Target, a bacterial DUF427 domain-containing protein: MKPSTGNPAPGYRKHPGHRIEAKPAKERVRVTFNGEVIADSREAIKLEESGHPAVYYLPRKDVKMDRLIRSSHRTHCPFKGDAAYFSLMNGPDNAVWTYEQPYDEMSVIKDRLAFYPGKVDSIFAARE

Starting nanobody, numbered sequentially along the chain: QVQLQESGGGLVQPGGSLRLSCAASGFTIGDYDMSWVRQAPGEGREWVSYIIKGKRNMYYADSVKGRFTIARDNVKNTLYLLMDSLKSDDTAVYYCARVIWDPAGFIPENEGYVWGQGTQVTVSS

Structure prediction before any mutation:
């Protein structure tokens, strides 16, 4: 066990009641774009955040990475860290994000990919 | 002025149906992602359903899948929640929300959401 955290999320100082739960998803998650399944995972992390829809974070091994193009776009979340982005090849810019250096509290989603629902055909999550 | 006004709540028996409406003013409802969120007594807010601007993609919480339907009428500038097979666990205040929330970032609720006043749904025998 580490004796201290090296990168705690600062957002909890201003928002101590903010809740994020990130656990292994029970659902199989499939993402389609241009009629193709570009991601298919039974190992997603389901992230639930106060009052928001669930977001699924998929391991890169379950994603067709050759359909993704690294972007220079960045965003920041005071609970998760700096997000890096991928664009879809022959598709929308910045459709996929990832936290490559998340705050300690979000280490479970490190390097996993999440998709904007409005920039893909569908994100389908169902228990088998 | 941006406003959302919910209506259509009420008292209903288990197994019953309700149609909630959310009339939007001050903005065009089709230009935004729109959501239904509910809050039961003594509990936090629970996301119920979400519809994507400009698309027909609709998403539902597991607790309501197959029973609830979100719909948008751009002509009337109104969002709907059609609730079937209601259960006592569905008892809550239902809020309509315009969403400017980015799931990869953080926008405080007072900047990223416009909330309605809510409509009470009570399911009891």
């Amino acid at each position: 066990m580490k004796p201290s955290t090296g990168n705690p999320a600062p957002g909890y100082r201003k928002h101590p009641g903010h809740r994020i739960e990130a656990k292994p998803a029970k659902e199989r998650v499939r993402v389609t774009f241009n009629g193709e399944v570009i991601a298919d995972s039974r190992e997603a992390i389901k992230l639930e955040e106060s009052g928001h829809p669930a977001v699924y974070y998929l391991p890169r091994k379950d994603v067709k990475m050759d359909r993704l193009i690294r972007s220079s776009h960045r965003t920041h979340c005071p609970f998760k860290g700096d997000a890096a982005y991928f664009s879809l090849m022959n598709g929308p810019d910045n459709a996929v994000w990832t936290y490559e250096q998340p705050y300690d509290e979000m280490s479970v989603i490190k390097d996993r990919l999440a998709f904007y629902p409005g920039k893909v055909d569908s994100i389908f999550a169902a228990r088998e | 002025q941006v406003q959302l006004q919910e209506s259509g709540g009420g008292l209903v028996q288990p197994g019953g149906s309700l149609r909630l409406s959310c009339a939007a003013s001050g903005f065009t409802i089709g230009d935004y992602d729109m959501s239904w969120v509910r809050q039961a007594p003594g509990e936090g807010r629970e996301w119920v359903s979400y519809i994507i601007k400009g698309k027909r993609n609709m998403y539902y919480a597991d607790s309501v899948k197959g029973r609830f339907t979100i719909a948008r009428d751009n002509v009337k500038n109104t969002l709907y929640l059609l609730m079937d097979s209601l259960k006592s666990d569905d008892t809550a205040v239902y809020y309509c929300a315009r969403v400017i929330w980015d799931p990869a970032g953080f926008i405080p609720e007072n900047e990223g959401y416009v909330w309605g006043q809510g409509t009470q749904v009570t399911v009891s025998s």

All structures here are computed, so every binding effect is a prediction rather than a measurement.

Is the p.Lys55Phe/p.Trp101Val/p.Gly105Ser mutant predicted to bind more tightly or more loosely than its parent, the starting nanobody?

Result: More loosely. In the parent, CDR2 Lys55 hydrogen-bonds to the backbone of target Val120. In CDR3, Trp101 rests against target His52 and Pro53, while Gly105 grazes the surface. The mutant cannot be placed reliably on the target. Losing the broad tryptophan ring may matter, but the three effects cannot be separated.

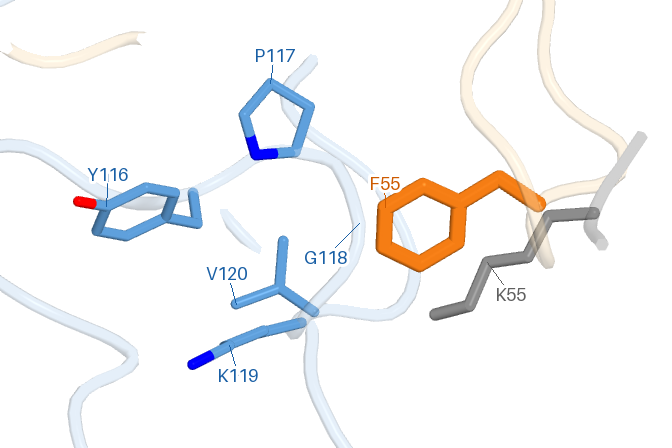
p.Lys55Phe laid onto the parent's pose near target Tyr116 to Val120, with the old side chain gray, the new one orange and target residues blue. The close-ups each come from a single predicted structure, whose polar contacts are dashed; the text counts only contacts that most of the models share.

Does the model have the nanobody binding better with p.Tyr113Phe?

Result: No, worse. Tyr113 in CDR3 lies against target His52 and hydrogen-bonds to it. Phenylalanine keeps the ring without the hydroxyl, but the mutant has no dependable pose, so the contacts cannot establish why it suffers.

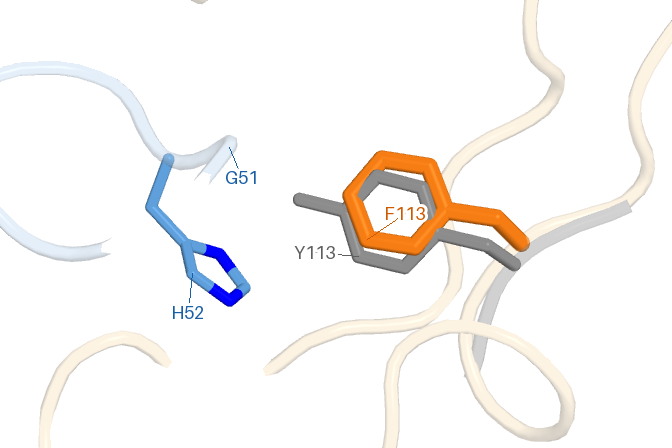
p.Tyr113Phe beside target Gly51 and His52.

Is it true that p.Asn57Ile would leave predicted binding unaffected?

Result: Yes, essentially unaffected. CDR2 Asn57 hydrogen-bonds to the backbone of target Asp121, whereas isoleucine only brushes Asp121 and Pro117. Elsewhere, binder Trp47, Tyr59 and Trp101 gain contacts with target Gly51, Pro53 and His52, respectively, perhaps offsetting the lost bond. The substitution is not kept.

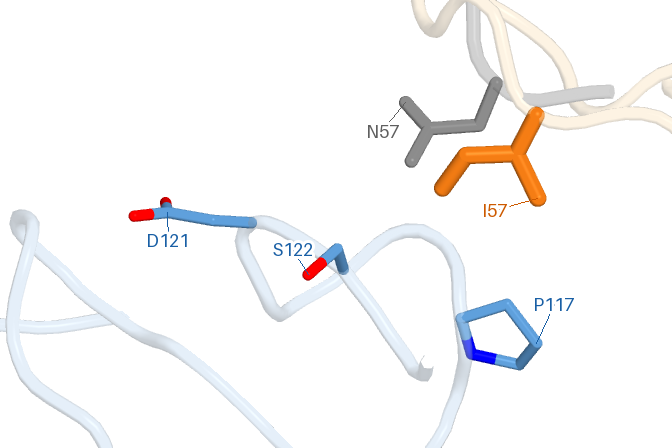
p.Asn57Ile beside target Pro117, Asp121 and Ser122.

Should p.Arg56Asn be considered a predicted gain-of-binding substitution?

Result: No, it is neutral. Neither arginine nor asparagine makes lasting contact with the target from this CDR2 position, which probably explains why removing the positive charge matters so little. The parent stays.

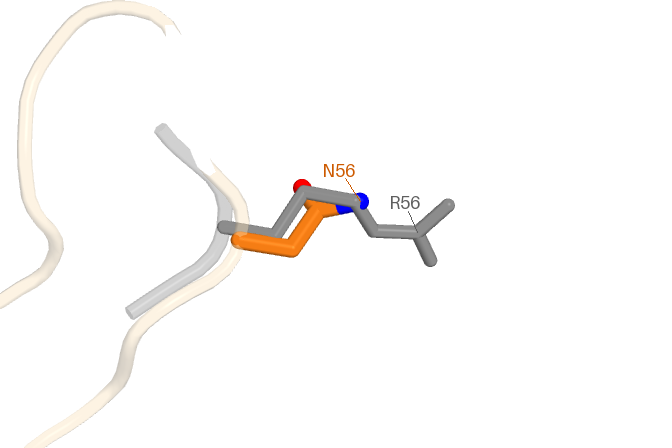
p.Arg56Asn, with no target residue close enough to draw.

Is the p.Tyr113Ala mutant expected to hold the target more tightly or more loosely than the parent does?

Result: Neither; it does about as well. Alanine gives up both the hydrogen bond and the packing between this CDR3 position and target His52. Those contacts therefore seem dispensable, and the lost bond alone cannot explain the drop with phenylalanine. The parent keeps its tyrosine.

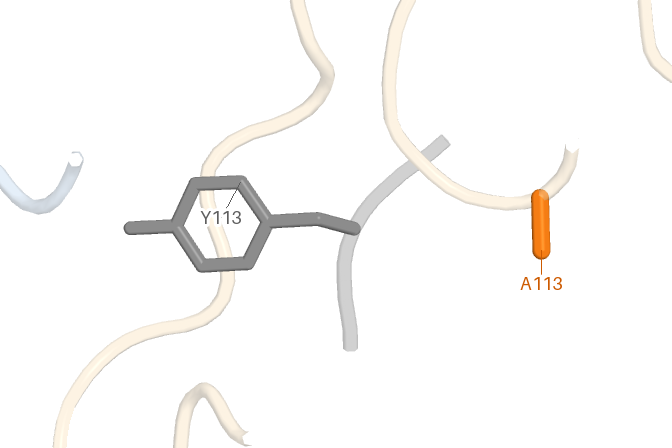
p.Tyr113Ala, with the parent laid onto the new pose and no target residue close enough to draw.

Is predicted binding better with p.Tyr59Leu/p.Asp102Arg/p.Phe106Asn?

Result: No, far worse. In the parent, CDR2 Tyr59 leans on target Pro117. In CDR3, Asp102 hydrogen-bonds to target Tyr116, and Phe106 nestles among target His15, His18, Pro78 and Phe79. The mutant removes aromatic rings and reverses a charge, and no reliable pose emerges. Any of these changes could be responsible.

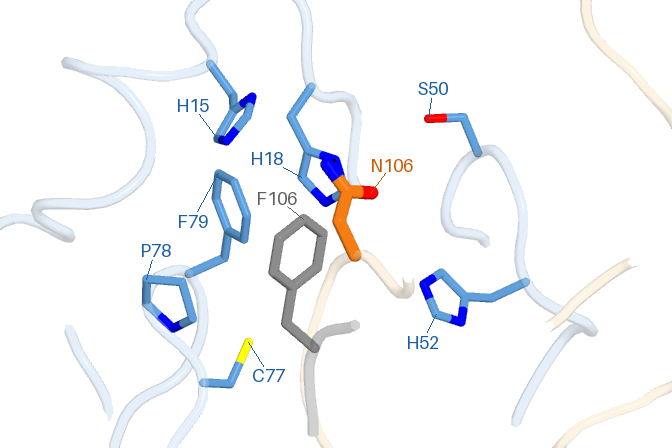
p.Phe106Asn with target residues including His15, His18, Pro78 and Phe79.

Would p.Tyr59Val leave modelled binding unaffected?

Result: No, it would drop. The short, branched valine probably cannot reach from CDR2 to target Pro117 as the tyrosine ring does. That remains an inference, because the mutant's position on the target is uncertain.

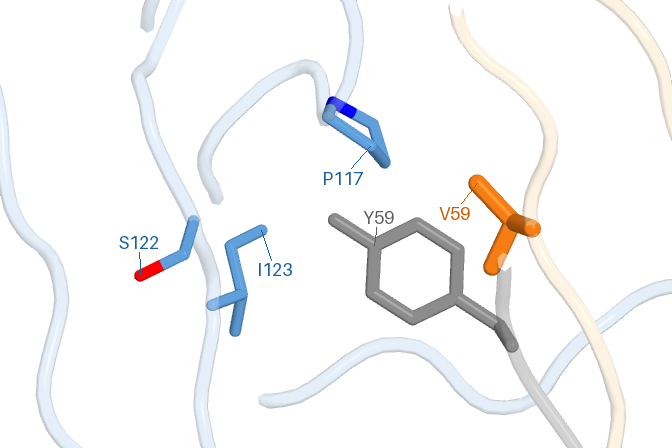
p.Tyr59Val near target Pro117, Ser122 and Ile123.

Does p.Gly105Ile count as a predicted gain of binding?

Result: Yes, it gains binding. CDR3 Gly105 has no side chain and only skims target His76, Cys77 and Tyr99. Isoleucine packs against Thr75 on a target strand, and binder Trp101 gains a hydrogen bond to target His52. The branched hydrocarbon plausibly covers surface that glycine leaves bare, and may also steady the loop. This mutant becomes the parent.

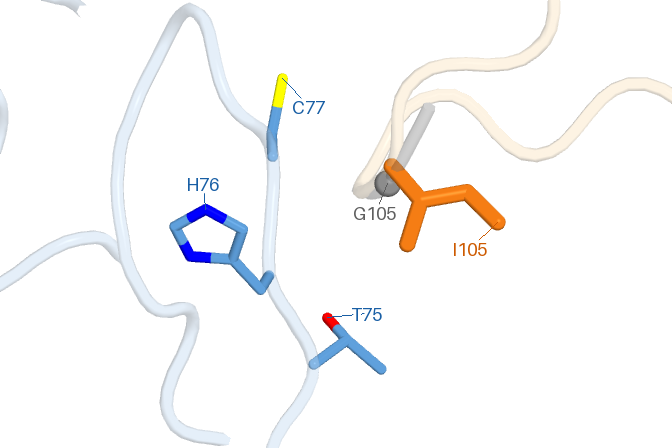
p.Gly105Ile beside target Thr75, His76 and Cys77.

Compared with this new parent, is the p.Glu109Leu mutant predicted to bind more tightly or more loosely?

Result: Neither; it binds about as well. CDR3 Glu109 lightly touches the target from Ser50 to His52. Leucine settles against target Gly51 and His52, and binder Arg45 gains a backbone hydrogen bond with that glycine. The added contacts bring no evident benefit, and the substitution is left behind.

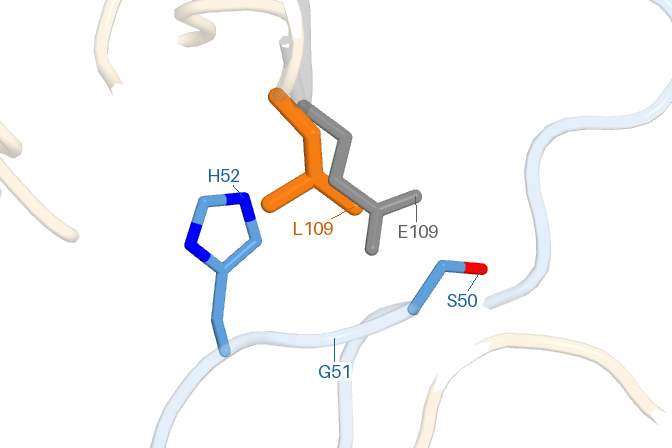
p.Glu109Leu beside target Ser50, Gly51 and His52.

Is the nanobody expected to bind better with p.Ile52Val/p.Pro103Met/p.Ile105Asp?

Result: No, worse. In CDR2, Val52 preserves isoleucine's contact with target Pro117. In CDR3, Met103 keeps proline's contacts with target Trp97 and Tyr116 while exchanging Val55 for Pro53 and Pro117. Binder Asp105 loses the packing against target Thr75, and binder Tyr113 loses its hydrogen bond to target His52. Placing a charge where isoleucine helps is a plausible cause, though it is not tested alone.

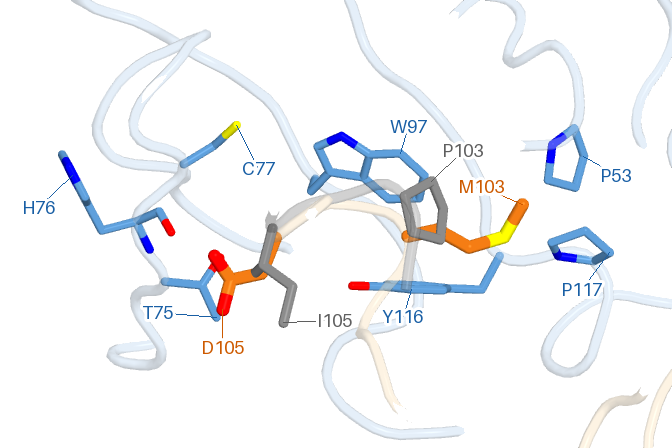
p.Pro103Met/p.Ile105Asp with target residues including Pro53, Thr75, Trp97 and Tyr116.

Is it true that p.Asn57Ile, now alongside binder Ile105, would leave predicted binding unaffected?

Result: No, it would rise. CDR2 position 57 again surrenders its hydrogen bond to the backbone of target Asp121, but this time isoleucine packs against target Pro117, a suitably nonpolar partner. Binder Lys55, Tyr59 and Trp101 gain packing with target Gly118, Pro53 and Val55, respectively, while binder Ile52 leaves Pro117 and both Tyr59 and Trp101 lose hydrogen bonds. A substitution's value can evidently depend on its background. The parent now carries p.Asn57Ile/p.Gly105Ile.

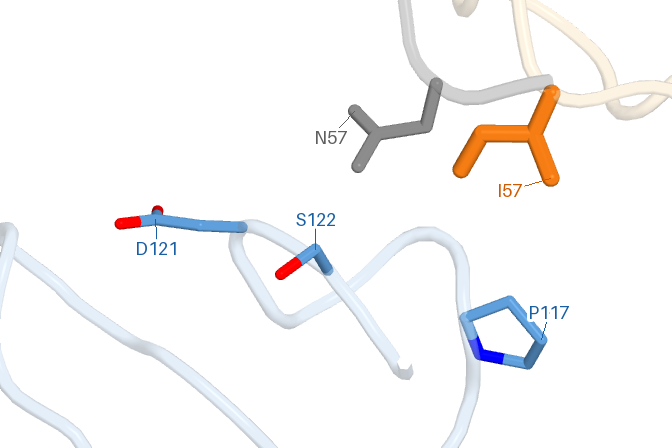
p.Asn57Ile with target Pro117, Asp121 and Ser122.

Should p.Ala104Pro/p.Gly112Leu/p.Tyr113Asp be considered a gain-of-binding mutant in the model?

Result: No, it loses a great deal of predicted binding. All three sites lie in CDR3. Pro104 retains alanine's contacts with target Trp97 and Tyr99 and adds Tyr85 and Tyr116. Binder position 112 has no stable contact either way, and Asp113 abandons target His52. Hydrogen bonds from binder Lys55 and Pro103 to target Gly118 and Lys80, respectively, also disappear. The new negative charge is one suspect, but this combination cannot assign blame.

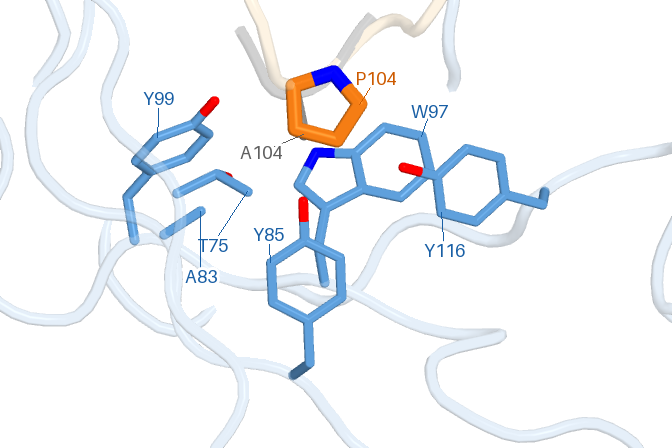
p.Ala104Pro with target residues including Tyr85, Trp97, Tyr99 and Tyr116.

Is modelled binding tighter or looser with p.Tyr113Glu?

Result: Looser than the parent's. Glutamate loses the tyrosine's packing against target His52, and the backbone of binder Pro103 no longer bonds to target Lys80. Since alanine is tolerated here in the starting nanobody, an acidic side chain may carry a cost beyond the missing ring, perhaps by disturbing CDR3.

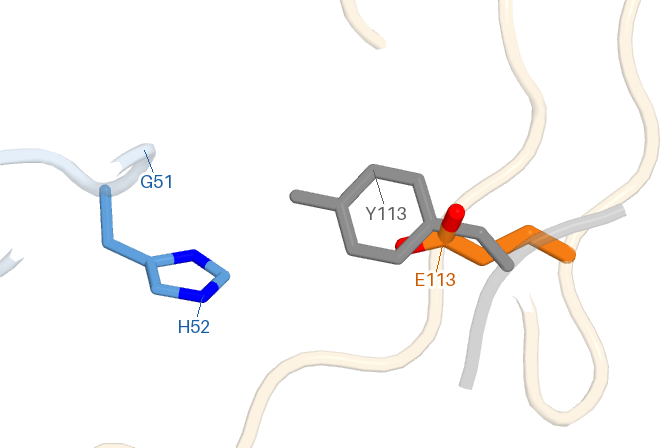
p.Tyr113Glu near target Gly51 and His52.

Does p.Ile52Ser make for better predicted binding?

Result: No, far worse. CDR2 Ile52 has no persistent target contact in this parent, and serine actually gains one with Pro117, so the local contacts do not explain the drop. However, binder Lys55 lets go of target Gly118, and binder Trp101 leaves target Val55. A bulky nonpolar residue at position 52 may support the shape of the binding loops.

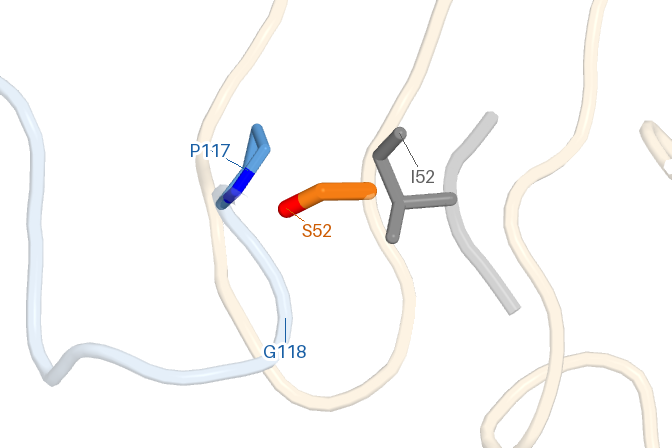
p.Ile52Ser near target Pro117 and Gly118.

Would computed binding be unaffected by p.Ile52Leu/p.Gly112Ile/p.Tyr113Ala?

Result: Yes, essentially unaffected. CDR2 Leu52 reaches target Pro117, while in CDR3 Ile112 stays off the target and Ala113 gives up target His52. Other contacts shift, with binder Trp101 trading target Val55 for Pro117. The outcome fits a preference for nonpolar bulk at position 52 and the tolerance of alanine at 113. The parent is unchanged.

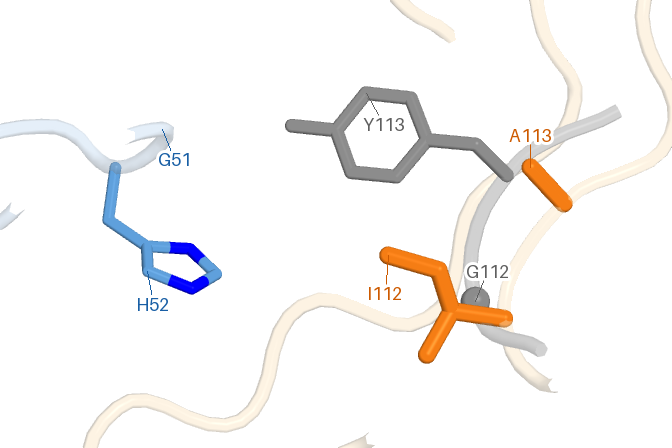
p.Gly112Ile/p.Tyr113Ala near target Gly51 and His52.

Is p.Phe106Leu predicted to be a gain-of-binding substitution?

Result: No, it loses binding heavily. CDR3 Phe106 sits among the rings of target His15, His18, Pro78 and Phe79. Leucine instead lies against target Glu49 and His52, and binder Trp101, Pro103 and Tyr113 all lose contacts, although binder Pro108 reaches Phe79. Because leucine is also hydrophobic, this pocket appears to need the size and flatness of an aromatic ring.

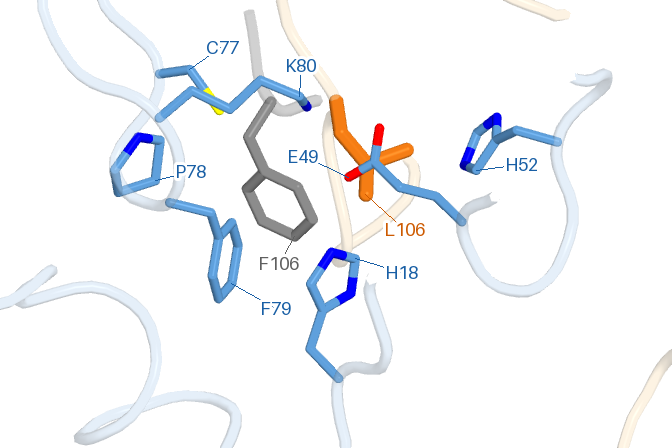
p.Phe106Leu with target residues including His18, Glu49, His52, Pro78 and Phe79.

Is the p.Arg56Asn/p.Ala104Pro/p.Asn110Ser mutant expected to bind more tightly or more loosely than the parent?

Result: More tightly. CDR2 position 56 and CDR3 position 110 make no lasting target contact before or after. CDR3 Pro104 keeps alanine's packing with target Trp97 and its backbone hydrogen bond to Tyr99, and adds packing with target Tyr85 and Tyr116, although binder Pro103 loses its bond to target Lys80. A rigid ring against this aromatic patch is a likely source of the gain, but no mutant isolates it. All three substitutions enter the parent.

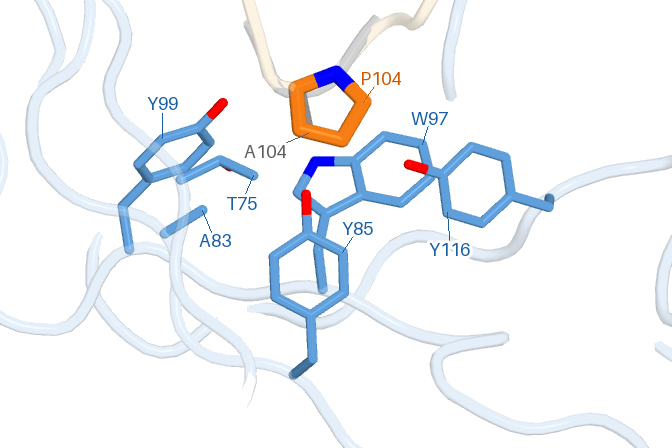
p.Ala104Pro among target residues including Tyr85, Trp97, Tyr99 and Tyr116.

Does the modelled nanobody bind better with p.Asp102Ala?

Result: No, far worse. CDR3 Asp102 both hydrogen-bonds to and rests against target Tyr116. Alanine's methyl group cannot accept that bond and scarcely reaches the tyrosine, and binder Pro104 loses its contact with Tyr116 too. The aspartate probably anchors this stretch of the loop.

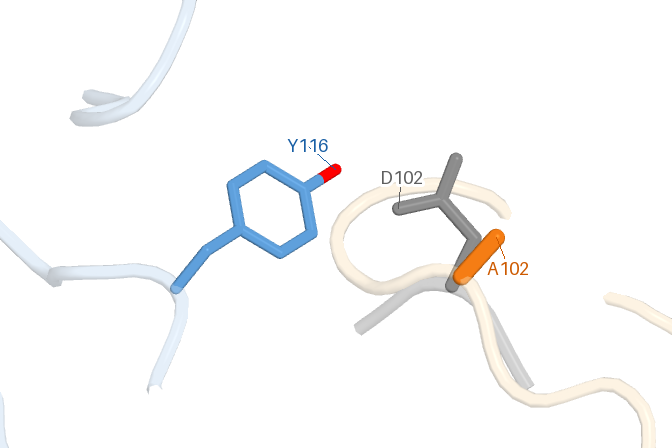
p.Asp102Ala beside target Tyr116.

The best design overall carries p.Arg56Asn/p.Asn57Ile/p.Ala104Pro/p.Gly105Ile/p.Asn110Ser. It is predicted to bind far better than the starting nanobody, and its interface is modelled with confidence.

Its sequence: QVQLQESGGGLVQPGGSLRLSCAASGFTIGDYDMSWVRQAPGEGREWVSYIIKGKNIMYYADSVKGRFTIARDNVKNTLYLLMDSLKSDDTAVYYCARVIWDPPIFIPESEGYVWGQGTQVTVSS

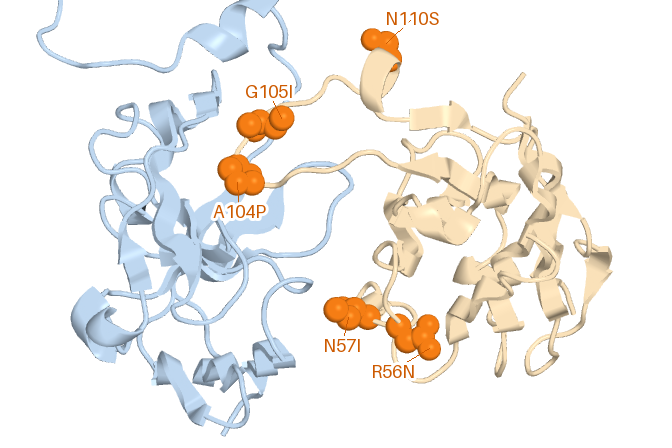
The whole final complex, with the target pale blue, the binder pale orange and side chains that differ from the start as orange spheres.

Against this target, the predictions favor an interface centered on CDR3. They want aspartate at binder position 102 to hydrogen-bond with target Tyr116, a branched nonpolar residue at 105 against target Thr75, and phenylalanine at 106 among target His15, His18, Pro78 and Phe79. Prolines at 103 and 104 suit the aromatic patch around target Trp97, and binder Trp101 covers target His52, Pro53 and Val55, though these positions are only varied in combinations. In CDR2, the predictions favor nonpolar bulk at 52, tyrosine at 59 and, once Ile105 is present, isoleucine at 57 against target Pro117.

They disfavor alanine at binder position 102, leucine at 106, serine at 52 and valine at 59. Position 113 accepts tyrosine or alanine but fares worse with phenylalanine or an acidic residue. Extra contact alone, as with leucine at 109, does not guarantee better predicted binding.